Substitutions in a minibinder against a Nitrospinaceae HPt domain-containing protein

Target, an HPt domain-containing protein from a Nitrospinaceae bacterium: MDLQDGKCNRQRIVVNIDPDLEELIPGYLGNRLKDIQNAQALLSTGDFESIQRMGHTMKGSGGGYGFDFISAIGLALEEDAKEKNVKNIQASLNSLCDFLERVQVVYK

Starting minibinder, 92 residues: MSAYEKLIADLKRRGFAEQIIRLIKRLYEKAGSEEGFLDVIEEIKKEYPNATSREFFQQLMKMAGDDEDFDDVSDEELDLLINLLKKLVRNR

Computed backbone of the complex, before any changes:
Amino acid sequence: MDLQDGKCNRQRIVVNIDPDLEELIPGYLGNRLKDIQNAQALLSTGDFESIQRMGHTMKGSGGGYGFDFISAIGLALEEDAKEKNVKNIQASLNSLCDFLERVQVVYK
Amino acid sequence: MSAYEKLIADLKRRGFAEQIIRLIKRLYEKAGSEEGFLDVIEEIKKEYPNATSREFFQQLMKMAGDDEDFDDVSDEELDLLINLLKKLVRNR
Repeated sequence: MDLQDGKCNRQRIVVNIDPDLEELIPGYLGNRLKDIQNAQALLSTGDFESIQRMGHTMKGSGGGYGFDFISAIGLALEEDAKEKNVKNIQASLNSLCDFLERVQVVYK
Repeated sequence: MSAYEKLIADLKRRGFAEQIIRLIKRLYEKAGSEEGFLDVIEEIKKEYPNATSREFFQQLMKMAGDDEDFDDVSDEELDLLINLLKKLVRNR
């Protein structure tokens, strides 16, 4: 019965972003959704090297665009892929998915 | 602070790769002034209005006389850079 009370537990996560980046943000966040889908496929084939590269790239872009949480997920993915830690990789992907569902970007 | 100095501080704060920061500094030095630096960016914008961010960046490399390898820099990092540069010329 999580959906009826989801709004009680789905408080928005406000992220303040430079207004000059507004035109880039929808595409940037959409790419993170594609990353989740791609990472699930990579896990199913055991391609941890590709997950590690994805994590490395996500770590850098998150910091640059102003999404500290995305940067933290990228670091976790990179480190856990080196260790082939499937459980932690999946947990990070779930956290990223939750963040993307809850994030509210404010341009100021 | 000058617009150039604010840009460099912003690139560092955002964690841009050092080779990108070096390229921007070289471009500024070759331009000889803040207005010259902005003129270079505006010229590329006018001559290559449909360039991808990577193509735009390649023109910056040519103007700076830089042939370093930037293959490790993602398209999203270049998108961010080019967006910031275009803002500078918009705010002239």

The largely helical site on the target combined a nonpolar patch (Leu21, Leu24, Tyr28, Gly64, Tyr65) with polar residues (Asp18, Asp20, Asn31, Arg32). The binder engaged it through helix 5 and Arg14 of helix 1. All structures and outcomes here were predicted by computation, and none was tested experimentally. Each mutant was made from, and compared with, the best design so far, called the template.

(1) N83T replaced a helix 5 asparagine that touched target Leu24 and hydrogen-bonded to the backbone of target Asp20. When it was introduced, predicted binding improved, and it was kept. Thr83 retained only the leucine contact; its small, partly nonpolar side chain may have suited that neighbor better.

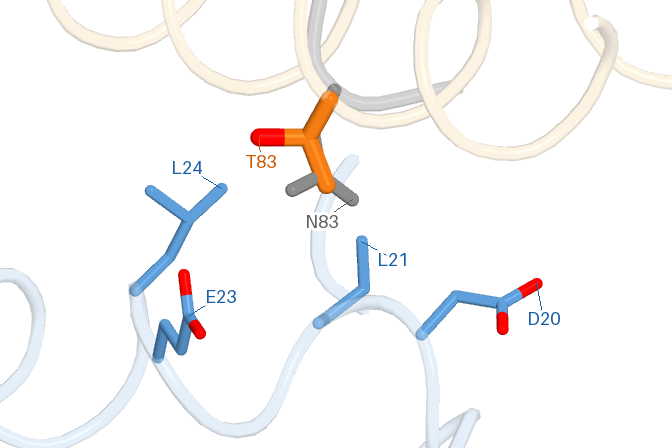
N83T beside target Asp20, Leu21, Glu23 and Leu24, with the old side chain gray, the new one orange and target residues blue. Only one of the repeated predictions is pictured each time, with dashes for its possible hydrogen bonds; the discussion ignores those that don't recur across predictions.

(2) R14N+D72E+E76N altered loop residue Asp72, which had no stable contact, and two interface residues. Arg14 formed a salt bridge with target Asp18 and lay against target Gly64, hydrogen-bonding to its backbone. Glu76 rested on target Tyr28, formed a salt bridge with target Arg32, and hydrogen-bonded to target Asn31 and, through the backbone, Tyr65. The combination was a large loss for predicted binding. No reliable complex emerged, possibly because both charge pairs were removed.

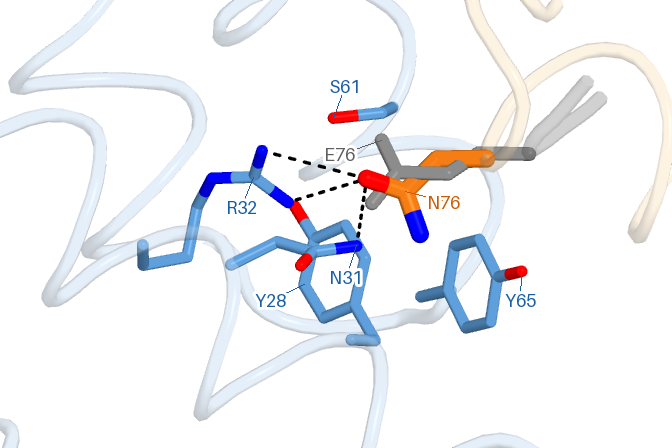
E76N with target Tyr28, Asn31, Arg32, Ser61 and Tyr65.

(3) E76T changed that glutamate alone. Modelled target engagement was greatly reduced. Thr76 touched target Tyr28 and Tyr65 and kept the backbone hydrogen bond, which apparently did not compensate for losing the bonds to target Asn31 and Arg32.

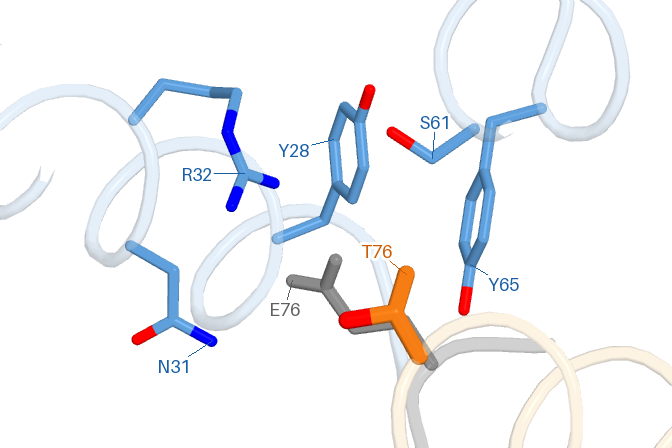
E76T with target Tyr28, Asn31, Arg32, Ser61 and Tyr65.

(4) R90E reversed a helix 5 charge that had no lasting target contact. The predicted outcome was a gain of affinity, and it joined N83T in the template. Glu90 also lacked a partner, and Lys87 lost its salt bridge to target Asp20, so the contacts did not explain the gain.

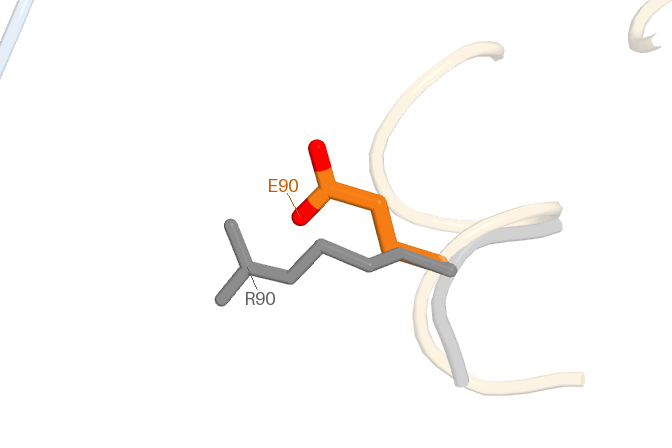
R90E, with no target residue near enough to draw.

(5) E76S+D79F+L80Q replaced Glu76, with its polar network; Asp79, which touched target Leu24; and Leu80, which sat against target Leu21, Gly64 and Tyr65. The mutant was expected to grip far less firmly. It could not be placed reliably. A polar glutamine facing the nonpolar patch was one of several possible causes.

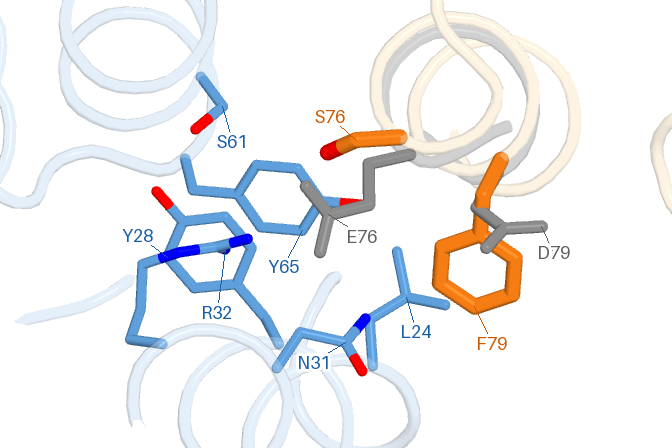
E76S+D79F overlaid on the template's pose, with target Leu24, Tyr28, Asn31, Arg32, Ser61 and Tyr65.

(6) E76L+D79E+K87R changed residues contacting target Arg32, Leu24 and Asp20, respectively. It greatly weakened the computed interaction, leaving the binding mode uncertain. Leucine could not reproduce the polar bonds of Glu76, although its share of the loss was not isolated.

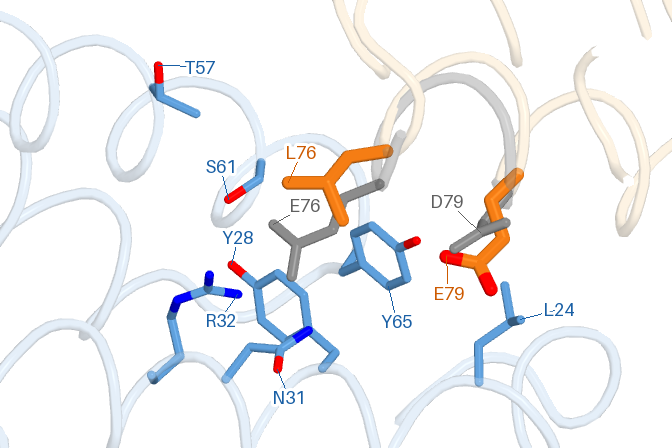
E76L+D79E with target Leu24, Tyr28, Asn31, Arg32, Thr57, Ser61 and Tyr65.

(7) T83H enlarged the residue resting on target Leu24. With it, predicted binding weakened. His83 hydrogen-bonded to the backbone of target Asp20 and touched target Leu21, Glu23 and Leu24, but Asp79 lost its hold on that last leucine. Despite its added contacts, the ring may have crowded the helix.

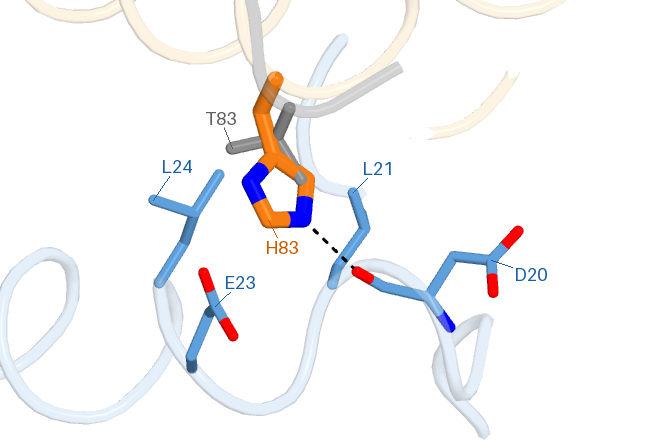
T83H with target Asp20, Leu21, Glu23 and Leu24.

(8) K45A shortened a helix 3 lysine without stable target contacts. It was predicted to be binding-neutral and was not kept. Ala45 likewise stayed out of the interface.

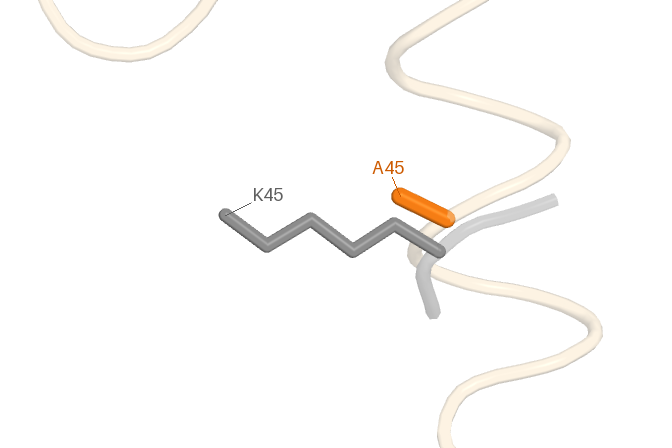
K45A, with no target residue near enough to draw.

(9) R14Q+T83F+K87G replaced partners of target Asp18, Leu24 and Asp20, respectively. Computed engagement fell sharply, and no dependable complex was obtained. A lost salt bridge, bulk at position 83 and a helix-loosening glycine could each have contributed.

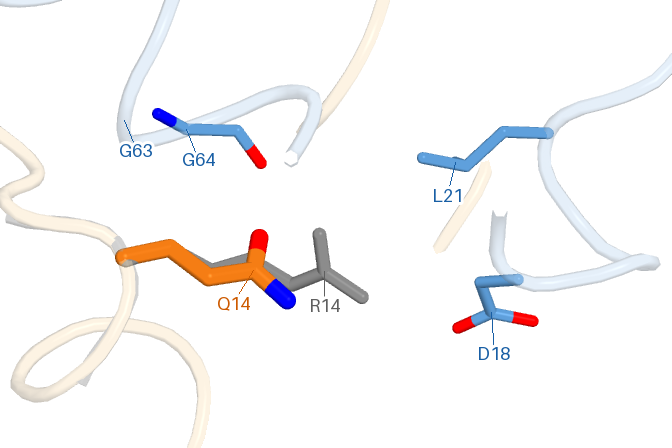
R14Q overlaid on the template's pose, with target Asp18, Leu21, Gly63 and Gly64.

(10) R14N+E76Q+D79Y changed the residues paired with target Asp18 and Arg32, and one touching target Leu24. The prediction was a large loss of affinity, with no well-defined complex. Neutral amides cannot form salt bridges, which may have mattered, as may the bulky tyrosine.

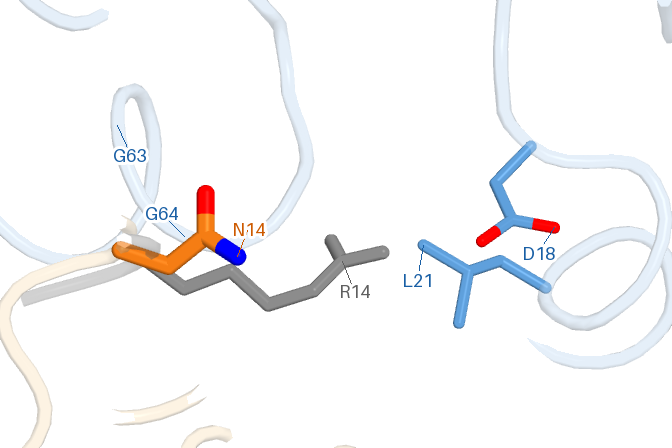
R14N overlaid on the template's pose, with target Asp18, Leu21, Gly63 and Gly64.

(11) R14D+E76D+L80I altered the same two charged residues and the leucine on the target's nonpolar patch. The modelled grip was much looser, and the binder's placement was uncertain. Asp14 may have repelled target Asp18, while the shorter Asp76 may have fallen short of its partners.

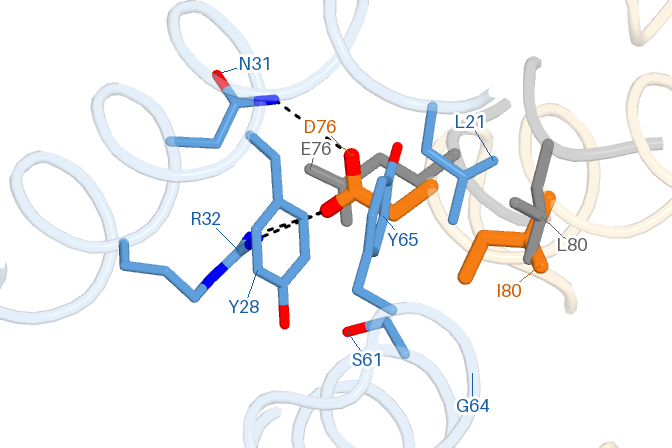
E76D+L80I with target Leu21, Tyr28, Asn31, Arg32, Ser61, Gly64 and Tyr65.

(12) L80I alone exchanged the leucine against target Leu21, Gly64 and Tyr65 for its isomer. It weakened the predicted interaction. Ile80 kept those partners, but Thr83 shifted from target Leu24 to Leu21, and Asp10 approached the like-charged target Asp18, suggesting that the binder had reseated slightly.

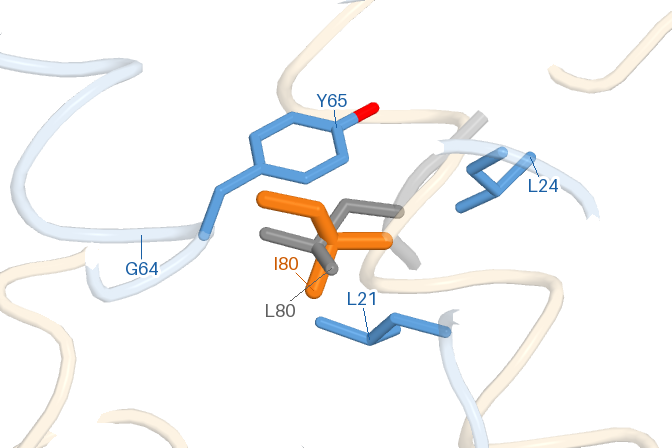
L80I with target Leu21, Leu24, Gly64 and Tyr65.

(13) M61A+M63E+T83H changed two helix 4 methionines lacking stable contacts and the threonine on target Leu24. When these were introduced, predicted binding declined. His83 made the same contacts as in mutant 7, and Asp79 again left target Leu24, so the histidine was probably sufficient for the loss.

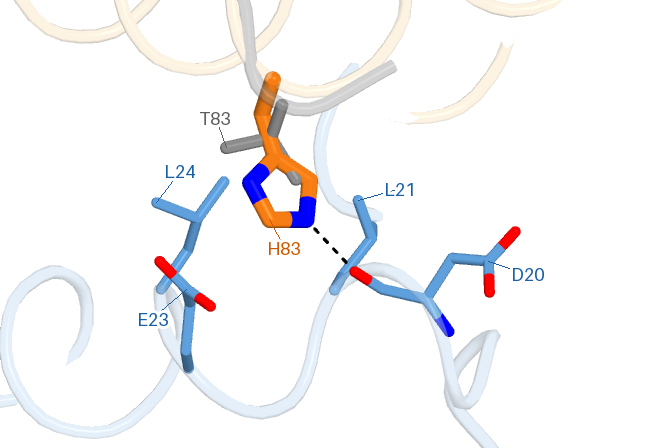
T83H in the triple mutant, with target Asp20, Leu21, Glu23 and Leu24.

(14) D79S+T83S+L84F replaced both residues on target Leu24 and a leucine that grazed target Leu21. This was a large loss for computed binding. Phe84 settled against target Leu21, but both serines only brushed the target and were perhaps too small to cover its Leu24.

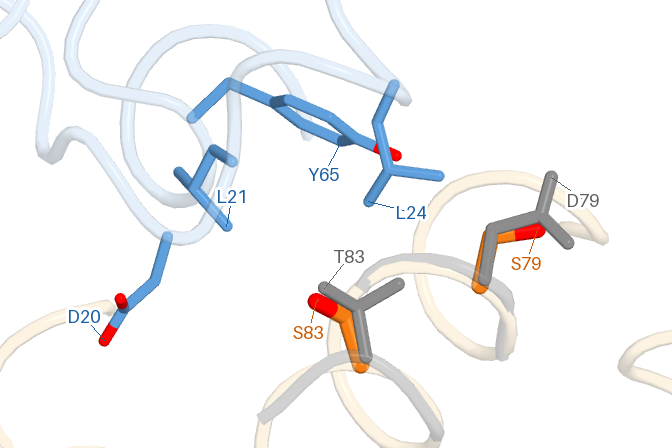
D79S+T83S with target Asp20, Leu21, Leu24 and Tyr65.

(15) M61A alone trimmed a methionine outside the interface. Predicted engagement was comparable to that of the template, which was retained. Ala61 made no stable contact either, consistent with it having played little part in mutant 13.

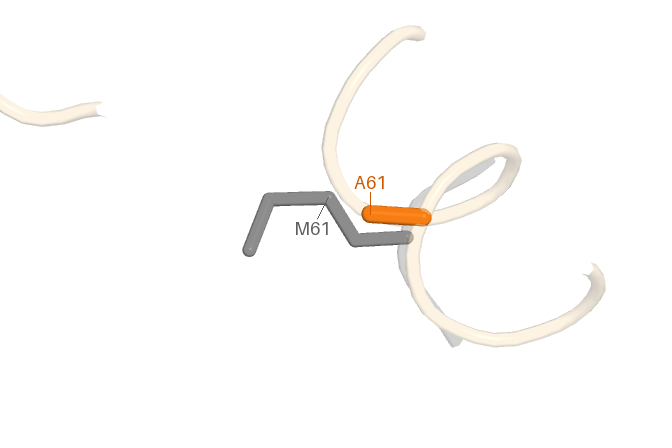
M61A, with no target residue near enough to draw.

(16) I20V+M63E+L80I changed noncontacting residues in helices 2 and 4 and the leucine against target Leu21, Gly64 and Tyr65. The mutant was predicted to grip more firmly and became the template. Ile80 kept the same partners, and Asp10 again neared target Asp18, but Asp72 now hydrogen-bonded to target His56 and Glu77 reached target Gly60. Since L80I alone had been unfavorable, one or both accompanying substitutions may have adjusted how the helices sat.

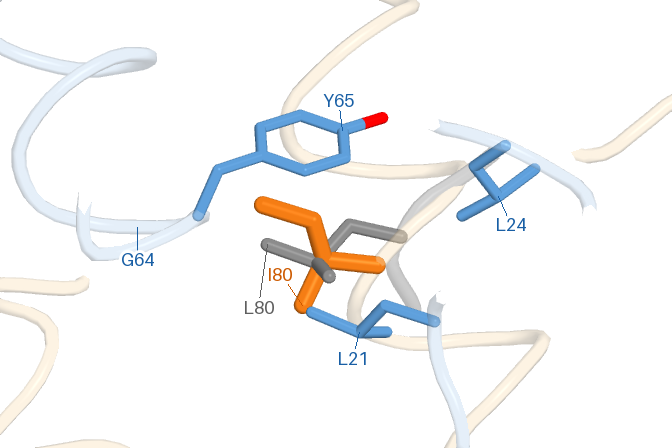
L80I in the triple mutant, with target Leu21, Leu24, Gly64 and Tyr65.

(17) E76P replaced the glutamate engaging target Tyr28, Asn31, Arg32 and Tyr65. It left the predicted interaction about as strong and was not adopted. Pro76 lay against target Tyr28 and Ser61 and kept the backbone hydrogen bond to target Tyr65. Arg14 lost a backbone-to-backbone bond with target Gly64, and Thr83 left target Leu21. Proline's rigidity, often tolerated early in a helix, may have offset the missing polar bonds.

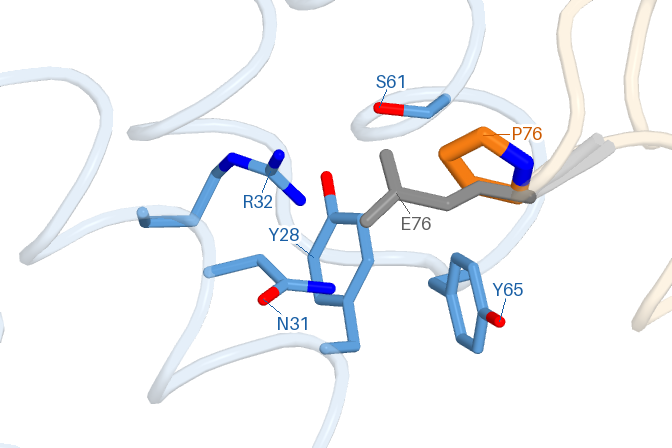
E76P with target Tyr28, Asn31, Arg32, Ser61 and Tyr65.

(18) A17S+L23F+T83H altered noncontacting residues in a loop and helix 2, and the threonine now touching target Leu21 and Leu24. With these changes, modelled binding was much weaker. His83 repeated its earlier contacts, Asp79 again left target Leu24, and Glu76 lost its backbone bond to target Tyr65. Crowding by histidine probably contributed, but the larger loss could not be assigned to one substitution.

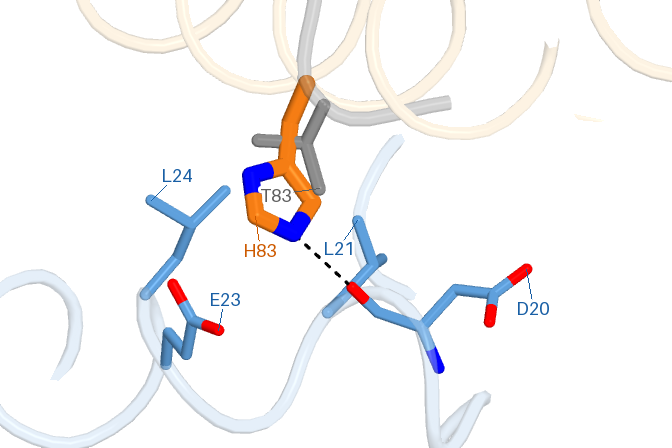
T83H with target Asp20, Leu21, Glu23 and Leu24.

(19) E76I replaced the glutamate bonded to target Asn31, Arg32 and Tyr65. It was a large loss for predicted binding. Like proline, Ile76 touched target Tyr28 and Ser61, but it lacked the backbone bond. Asp72, Glu77 and Asp79 also lost target His56, Gly60 and Leu24, respectively. Together with E76T, this suggested that β-branched side chains fitted poorly here.

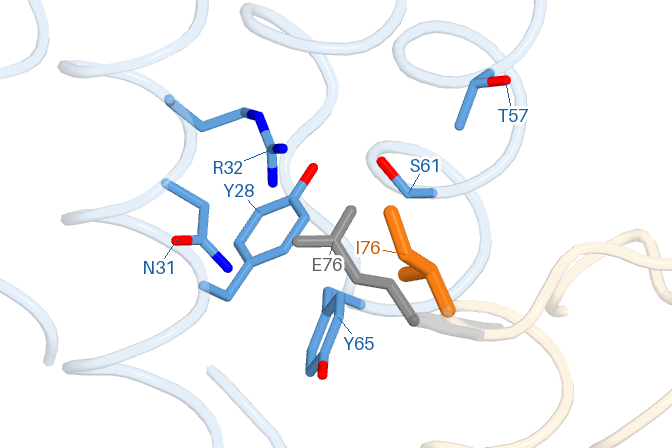
E76I with target Tyr28, Asn31, Arg32, Thr57, Ser61 and Tyr65.

The best design was mutant 16, carrying I20V+M63E+L80I+N83T+R90E. Its interface was modelled with confidence, and its predicted binding was far better than that of the starting minibinder.

Final sequence: MSAYEKLIADLKRRGFAEQVIRLIKRLYEKAGSEEGFLDVIEEIKKEYPNATSREFFQQLMKEAGDDEDFDDVSDEELDILITLLKKLVENR

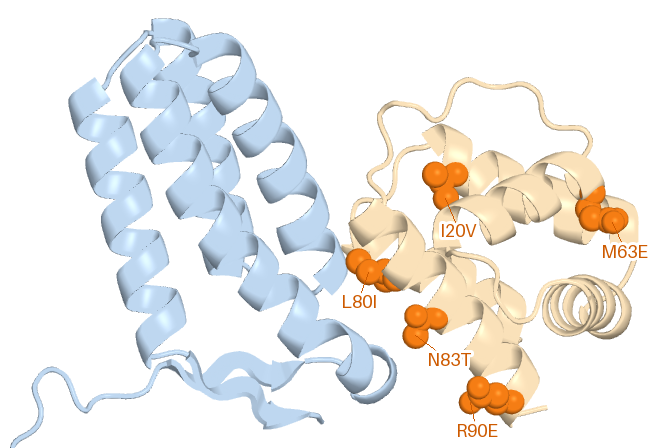
The final complex, with the target pale blue, the binder pale orange and side chains that differ from the start as orange spheres.

Overall, the predictions favored an interface carried by binder positions 14, 76, 79, 80 and 83. Arginine at 14 complemented target Asp18 and Gly64, although it was never replaced alone. Position 76 favored glutamate facing target Asn31 and Arg32, with proline the only comparable alternative tried. Aspartate at 79 and a compact threonine at 83 covered target Leu24. Position 80 suited an aliphatic side chain against target Leu21, Gly64 and Tyr65, with isoleucine favored only alongside I20V+M63E. Glutamate at 90 helped without direct contact. The predictions disfavored threonine or isoleucine at 76, histidine at 83, and combinations that replaced Arg14 or Glu76 together with other contact residues or shrank both 79 and 83.